Antibody variants against a halobacterial HTH HARE-type domain

The starting design is an antibody Fv whose heavy and light chains have no reliably predicted placement on the target, an HTH HARE-type domain-containing protein from Halobacteria. All structures and binding effects here are computed, and none is measured in an experiment.

Target sequence: MIATRPPGFEQLLDVLEEAEEPLTAREILERLQARDVDAFETPYRVATVLGQIEERGGPVDVVEGSPYRYRSVE

Starting design: VH: EVTLKESGPALVKPTQTLTLTCTFSGFSLSSAMRRVGWIRQPPGKALEWLANIYSKDNKSYNPSLKNRLTISKDTSKNQVVLTMTNMDPVDTATYYCARGYEHRLSVWGQGTMVTVSS VL: DIQMTQSPSSLSASVGDRVTITCLASEDIDDFLAWYQQKPGKAPKLLIYAADELQSGVPSRFSGSGSGTDYTLTISSLQPEDFATYYCQQEKGHILTFGGGTKVEIK

Folding the sequences together gives this model.
């Protein structure tokens, strides 16, 4: 269990759950901005939060590539 | 305090295989390795990334060297091992291991010099 | 491969000078850019990550800026301990690339 949830955590998961394919941090940020979610200013901030969730066993997979991509895990 | 230390031979002959070990210490029970990477630096020259190994055992290699490199880990010994085949004098360098988190290399070993010579 | 072109390759400066070092990426790296300082005989030390975030313990005279393909490290007032070689590094994906380095020498 994650001790604290970063701002925009639920919206990040929603974006990934709705996606049909793994998304880059930039694609995720663009979708969050389209929903008027302003918790993240840059793709780097998105990648940071998602990487932390994945490393701790949360419901996010990091798909290795260039660039990295992210997807939801049930 | 998290530390990393490289170990391996100081001298290797051309065509031999180099094996380097990175031993890390100071990890608490709550610490997790995101990834450990290897970087080399020929004397007087720039840094060159070689390979990463991740906490989930995924691996990545410098494309120009990937047919010569193998990276592995032994979590019971807190070690990461790099093997580089067919060594040549141009591979003479200081070899570093480093621990990374969030797209950066925040903790580095002090490096080990490897000379490749007949 | 994302190439990182760092300039200048070397520079001479005096204590107190403002120093600017640039890195140009061959494609947009979305602020996945770090800066390192290396002194002779020592391992590199992380200074800046995320293009503009200062690593803990790094003096505030160091700052990073830029976006997209163009990134800059600035030392606002050079100190004696800042004479070193500086490297930029990108990690947009699983392949890391370093710049060629900038050696900052005493004038």
């Amino acid at each position: 269990m994650i001790a604290t949830r970063p701002p925009g955590f639920e919206q990040l998961l929603d974006v990934l759950e709705e996606a049909e394919e793994p998304l880059t941090a930039r694609e995720i940020l663009e979708r969050l901005q389209a929903r008027d979610v302003d918790a993240f200013e840059t793709p780097y901030r998105v990648a940071t939060v998602l990487g932390q969730i994945e490393e701790r066993g949360g419901p996010v997979d990091v798909v290795e590539g260039s660039p990295y991509r992210y997807r939801s895990v049930e | 305090e998290v530390t990393l230390k490289e170990s391996g031979p100081a001298l290797v002959k051309p065509t031999q295989t180099l094996t380097l070990t990175c031993t890390f210490s100071g990890f608490s029970l709550s610490s997790a390795m995101r990834r450990v990477g290897w970087i080399r630096q020929p004397p007087g020259k720039a840094l060159e990334w070689l390979a990463n190994i991740y906490s989930k055992d995924n691996k990545s290699y410098n494309p120009s060297l990937k047919n010569r490199l193998t990276i592995s880990k032994d979590t019971s010994k807190n070690q990461v091992v790099l093997t580089m085949t067919n060594m040549d004098p141009v591979d003479t360098a200081t070899y570093y291991c480093a621990r990374g988190y969030e797209h950066r290399l925040s903790v580095w070993g002090q490096g080990t010099m490897v000379t490749v010579s007949s | 491969d994302i190439q990182m072109t760092q300039s200048p390759s070397s520079l001479s400066a005096s204590v107190g000078d403002r120093v600017t070092i640039t890195c140009l990426a061959s494609e947009d790296i979305d602020d996945f850019l770090a800066w390192y300082q290396q002194k002779p005989g020592k391992a590199p030390k992380l200074l800046i990550y995320a293009a503009d975030e200062l690593q803990s313990g790094v003096p505030s005279r160091f700052s990073g800026s830029g976006s997209g393909t163009d990134y800059t490290l600035t030392i606002s007032s050079l100190q004696p301990e800042d004479f070193a070689t500086y490297y930029c590094q990108q990690e947009k994906g699983h392949i890391l690339t370093f710049g060629g380095g900038t050696k900052v020498e005493i004038k």

Residues are numbered sequentially along each chain, without an antibody numbering scheme. Each design is made from, and compared with, the working design, meaning the best one so far.

Light K92, in CDR-L3, has no dependable contacts at the start. How does light K92Q affect the favourability of binding? Predicted favourability goes down, so the starting design stays. Glutamine removes a positive charge, but the antibody's placement remains uncertain, and there are no contacts to explain the decline.

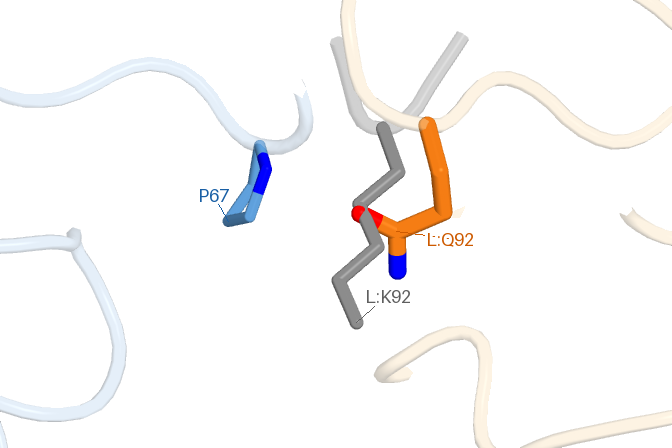
Light K92Q is shown with target P67, with the old side chain gray, the new one orange and the target blue. Throughout, dashed lines are the polar contacts of just the one model drawn; the text follows the consensus of the predictions, so the two can differ.

Light H94 shares that loop with light K92 and likewise has no assignable partners. Would leaving light K92Q/H94T off the panel mean missing a better binder? Yes, it is predicted to bind better and becomes the working design. Light Q92 rests against target P67 and forms a backbone-to-backbone hydrogen bond with target Y68. Light T94 lies against target E64 and Y68, pairs its backbone with that of target G65, and makes a backbone hydrogen bond to target S66. A residue smaller than histidine may let the main chains approach. The gain requires H94T in this pairing, but whether H94T would suffice alone is untested.

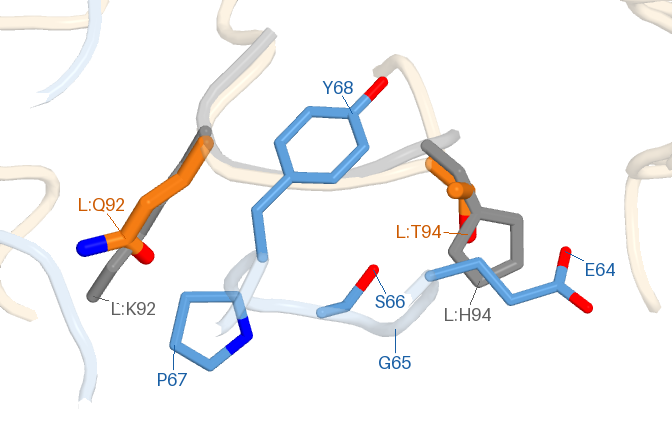
Light K92Q/H94T is shown with target E64, G65, S66, P67 and Y68.

Between those positions, light G93 only grazes the target loop from G65 to Y68. Does light G93N make the antibody bind better? No, predicted binding is far worse, and glycine stays. The complex loses its defined arrangement. Glycine probably allows a close approach or a backbone shape that is difficult with a side chain.

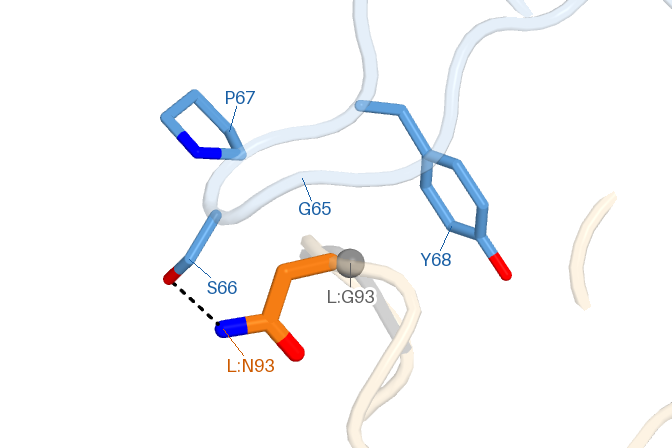
Light G93N is shown beside target G65, S66, P67 and Y68.

Heavy S31 in CDR-H1 sits against target E55, which heavy Y101 in CDR-H3 just brushes. Does heavy S31R/Y101R disrupt association with the target? Yes, modelled association is severely disrupted, and neither substitution is kept. No reliable placement remains. Although arginine can pair with glutamate, these long cations may crowd the site or repel nearby binder charges. Their separate effects are unknown.

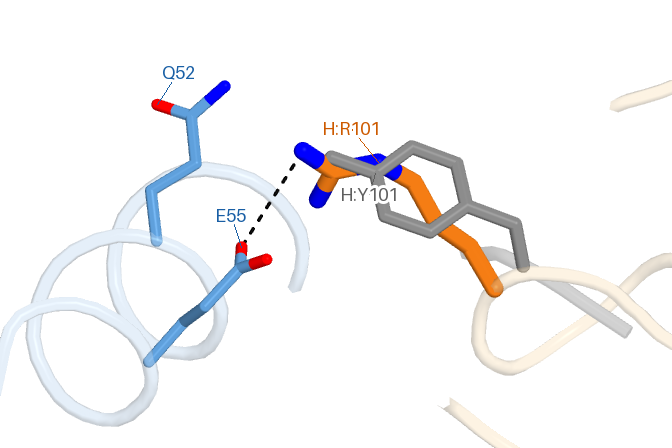
Heavy Y101R is shown with target Q52 and E55.

Light Y49, a framework residue, leans on Y44 in a target helix. What does light Y49G do to the favourability of binding? It lowers it in the prediction, so tyrosine is retained. The variant has no clear binding position. Removing the ring may cost both aromatic contact and support for the neighbouring binder loops.

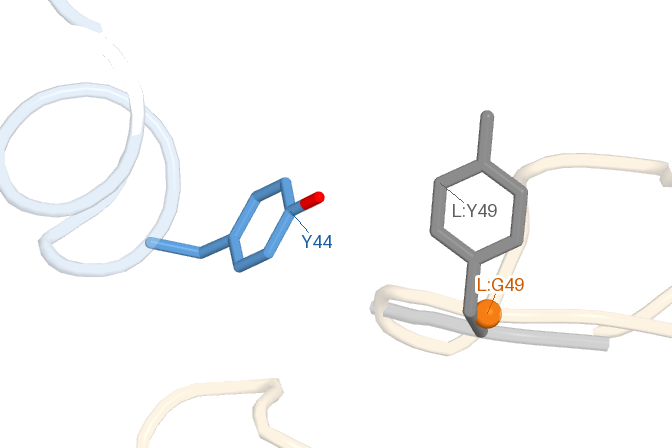
Light Y49G is shown next to target Y44.

Heavy H103, in CDR-H3, contacts target Y44 and Y68. Would skipping heavy H103F mean overlooking a better binder? Yes, predicted binding is far better, and this becomes the working design. Phenylalanine keeps those tyrosine contacts and also reaches target A47. Elsewhere, light E91 gains a hydrogen bond to target Y68 and light T94 settles against target G65, while light Y49 eases away from target Y44. A nonpolar ring likely suits this aromatic and aliphatic patch better than histidine, whose polar nitrogens are costly to bury.

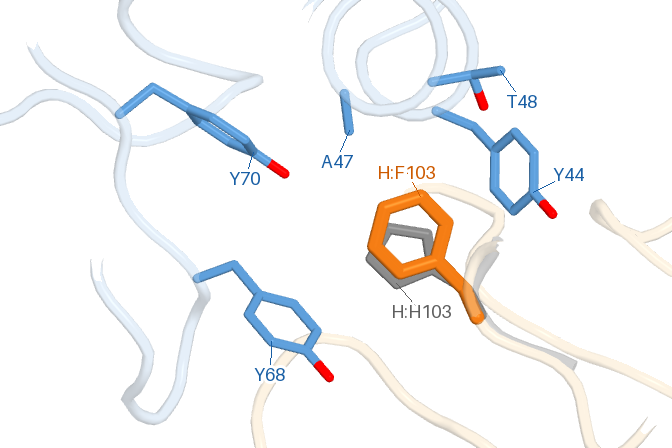
Heavy H103F is shown among target Y44, A47, T48, Y68 and Y70.

Light Y49 now only skims target Y44, and light G93 still lies lightly along target G65 to Y68. Does light Y49E/G93P improve binding? No, computed binding is far worse, and the pair is set aside. The antibody can no longer be placed with confidence. Proline may impose an unsuitable shape on CDR-L3, and glutamate replaces a potentially supporting ring with a charge. Either or both could be responsible.

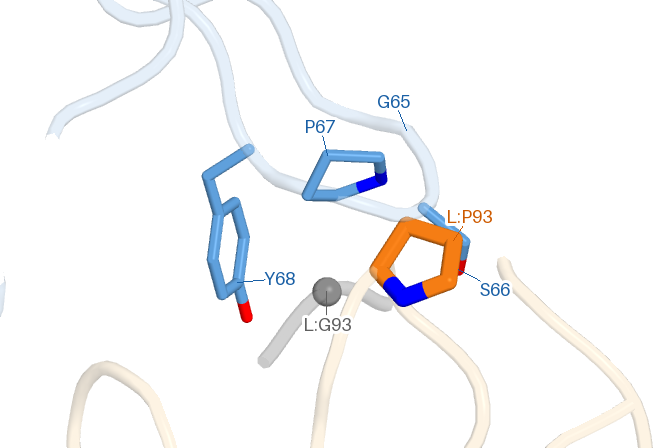
Light G93P, laid onto the earlier design's pose, is shown with target G65, S66, P67 and Y68.

Heavy E102 in CDR-H3 hydrogen-bonds to target Q52 and has a backbone hydrogen bond to target Y44, while light I95 in CDR-L3 has a backbone hydrogen bond to target S66. Does heavy E102D with light I95L disrupt association? Yes, predicted association weakens, and the working design stands. Heavy D102 keeps the bond to target Y44 but loses target Q52, plausibly because aspartate is shorter, and light L95 scarcely meets target S66. Heavy Y101 gains a hydrogen bond to target E55, while heavy M33 loses its packing against target G51. This design alone cannot apportion the loss.

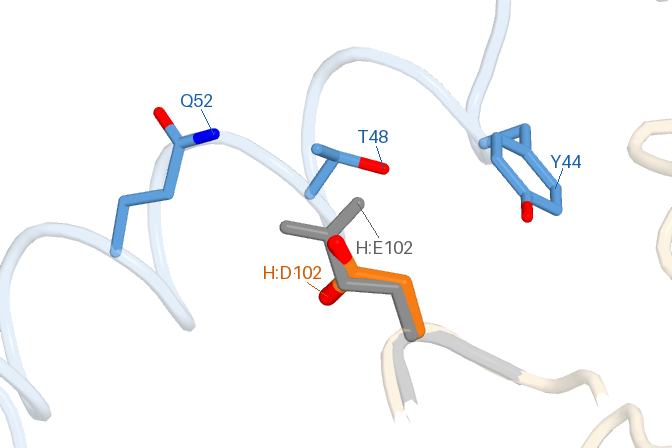
Heavy E102D is shown with target Y44, T48 and Q52.

Light I95 thus still has its backbone hydrogen bond to target S66. How does light I95L alone affect the favourability of binding? Computed favourability falls, and isoleucine stays. Leucine loses the bond and has hardly any contact with target S66 to compensate, perhaps because its different branching shifts the loop in this setting. It could account for part or all of the previous decline, leaving the effect of heavy E102D unresolved.

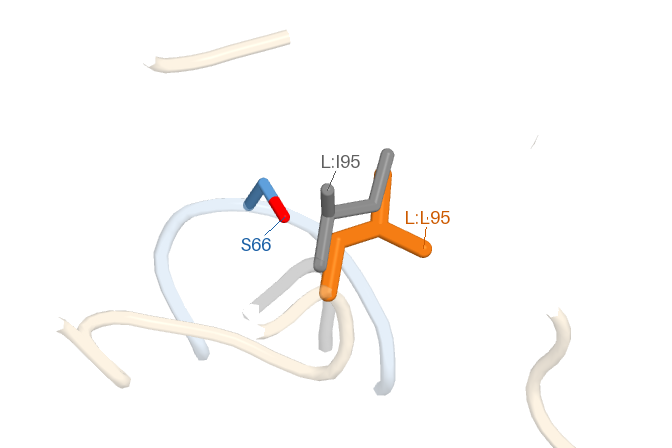
Light I95L is shown beside target S66.

Heavy E102 bonds to target Y44 and Q52, and heavy F103 nestles against target Y44, A47 and Y68. Would dropping heavy E102Y/F103G mean missing a better binder? No, predicted binding declines sharply, and the design is dropped. No dependable arrangement emerges. Loss of the phenylalanine ring is a likely cause, although the new tyrosine may also contribute.

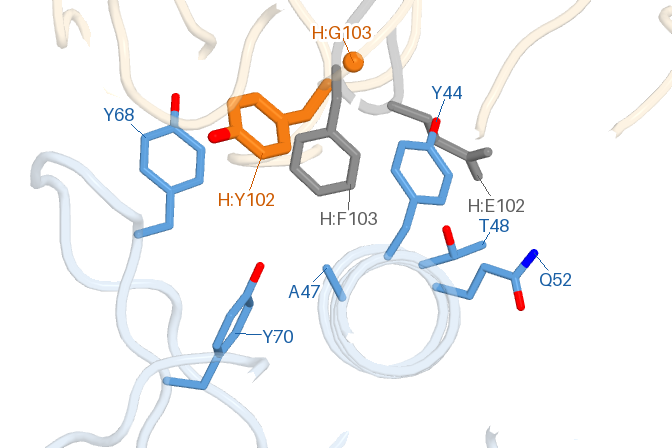
Heavy E102Y/F103G is shown with target Y44, A47, T48, Q52, Y68 and Y70.

Heavy A32, in CDR-H1, touches target V62 and makes a backbone hydrogen bond to target E54. Does heavy A32R make binding stronger? No, it is predicted to be weaker, so alanine remains. Arginine forms salt bridges with target E54 and D61, lies against target E54 and V62, and hydrogen-bonds to the latter's backbone. However, heavy K56 loses its salt bridge to target D61, and light I95 loses its bond to target S66. The arginine seems to displace existing interactions, and its new ones may not repay that cost.

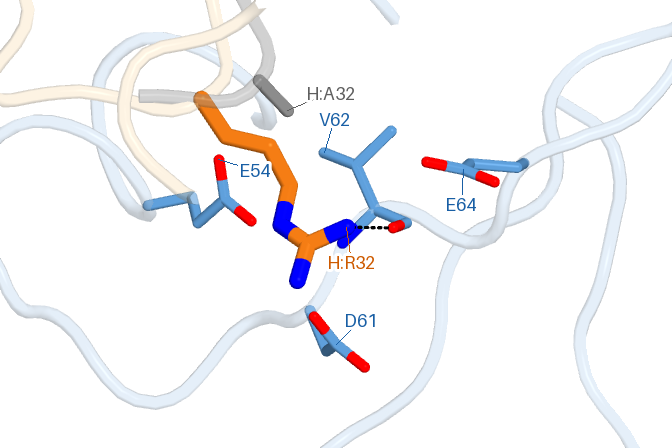
Heavy A32R is shown with target E54, D61, V62 and E64.

Light T94 contacts target E64, G65 and Y68. It has backbone hydrogen bonds to target G65 and S66, and its side chain also bonds to the backbone of target G65. Does light T94A disrupt association? No, modelled association improves, and the substitution joins the working design. Alanine gives up the side-chain bond and the packing at target G65 but keeps the rest. Heavy Y54 and light E91 now both press against target Y68. The main chain appears to do the essential work here, with a smaller side chain letting neighbours close in.

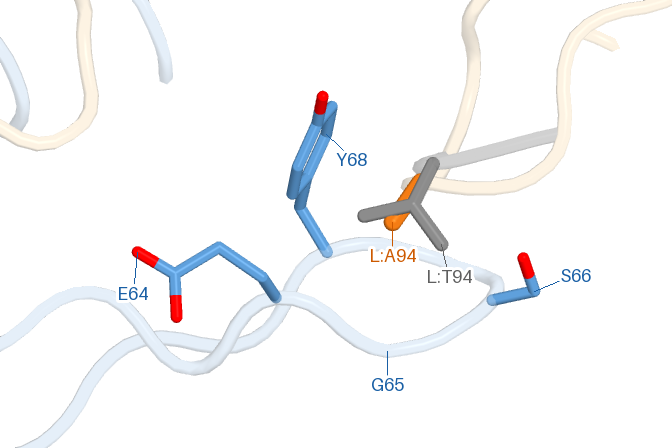
Light T94A is shown with target E64, G65, S66 and Y68.

In this working design, light I95 rests against target S66 as well as making its backbone hydrogen bond there. How does light I95L affect the favourability of binding now? The prediction is about the same, and the working design is unchanged. Leucine loses the bond but stays against target S66, while light A94 loses its packing with target Y68. The retained serine contact may explain why leucine is tolerated in this background.

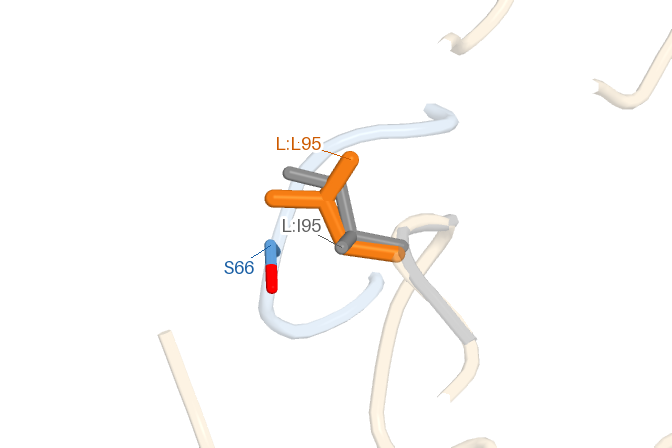
Light I95L is shown with target S66.

Light G93, now next to alanine, still makes only glancing contact with target G65 to Y68. Would omitting light G93N here mean passing over a better binder? No, expected binding is far worse, and glycine is kept. The placement again becomes uncertain. Together with the proline-containing design, this suggests that the loop depends on glycine's small size or backbone freedom.

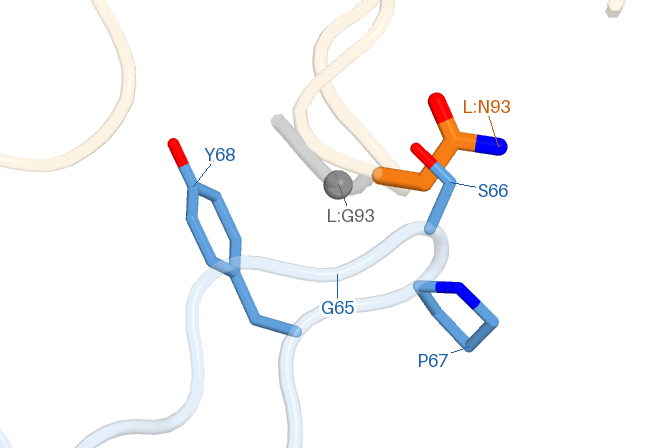
Light G93N, laid onto the earlier design's pose, is shown with target G65, S66, P67 and Y68.

Light D30, in CDR-L1, forms a salt bridge with target R26 and sits against target P43. Does light D30K help the antibody bind? No, predicted binding is far worse, and aspartate stays. The variant has no well-defined position on the target. Reversing the charge probably turns attraction to target R26 into repulsion.

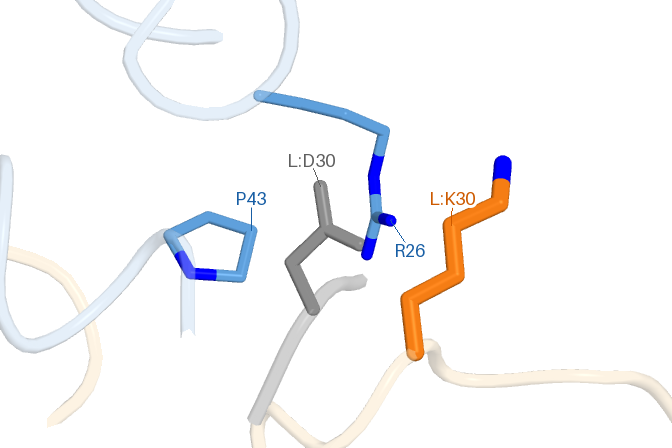
Light D30K is shown with target R26 and P43.

The best design overall carries heavy H103F and light K92Q/H94A relative to the start, with the alanine arriving by way of threonine. It is predicted to bind far better than the starting design, and its interface is modelled with confidence.

Final design: VH: EVTLKESGPALVKPTQTLTLTCTFSGFSLSSAMRRVGWIRQPPGKALEWLANIYSKDNKSYNPSLKNRLTISKDTSKNQVVLTMTNMDPVDTATYYCARGYEFRLSVWGQGTMVTVSS VL: DIQMTQSPSSLSASVGDRVTITCLASEDIDDFLAWYQQKPGKAPKLLIYAADELQSGVPSRFSGSGSGTDYTLTISSLQPEDFATYYCQQEQGAILTFGGGTKVEIK

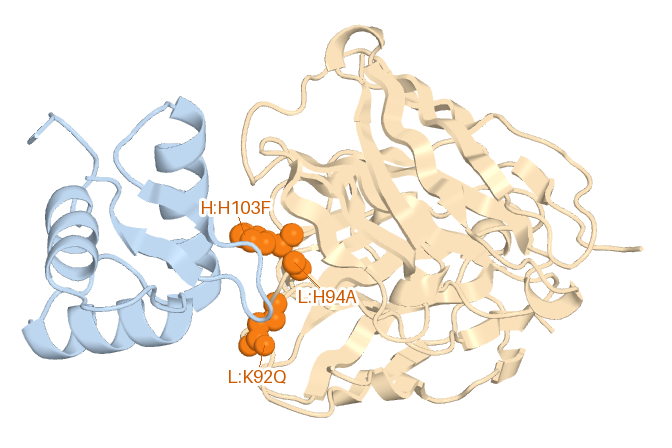
The whole final complex is shown with the target pale blue, the binder pale orange and the side chains that differ from the start as orange spheres.

Against this target, the predictions favor a nonpolar aromatic ring at heavy 103, facing target Y44, A47 and Y68. Light F32 and A50 also cover target Y44, while heavy Y54 and light E91 hydrogen-bond to target Y68. Along the target loop from E64 to Y68, they favor a close-fitting CDR-L3 held by backbone hydrogen bonds, with glycine at light 93 and a small residue, preferably alanine, at light 94. Glutamine fits at light 92 in that company, and isoleucine at light 95 matches or beats leucine.

Around this core, the modelled interface pairs opposite charges: light D28 and D30 with target R26, heavy R34 with target E55, and heavy K56 with target D61. The predictions argue against reversing the charge at light 30, replacing the glycine at light 93, or stripping the rings from light 49 or heavy 103. They also favor keeping heavy 32 small and avoiding extra arginines near target E54 and E55, even where new salt bridges can form.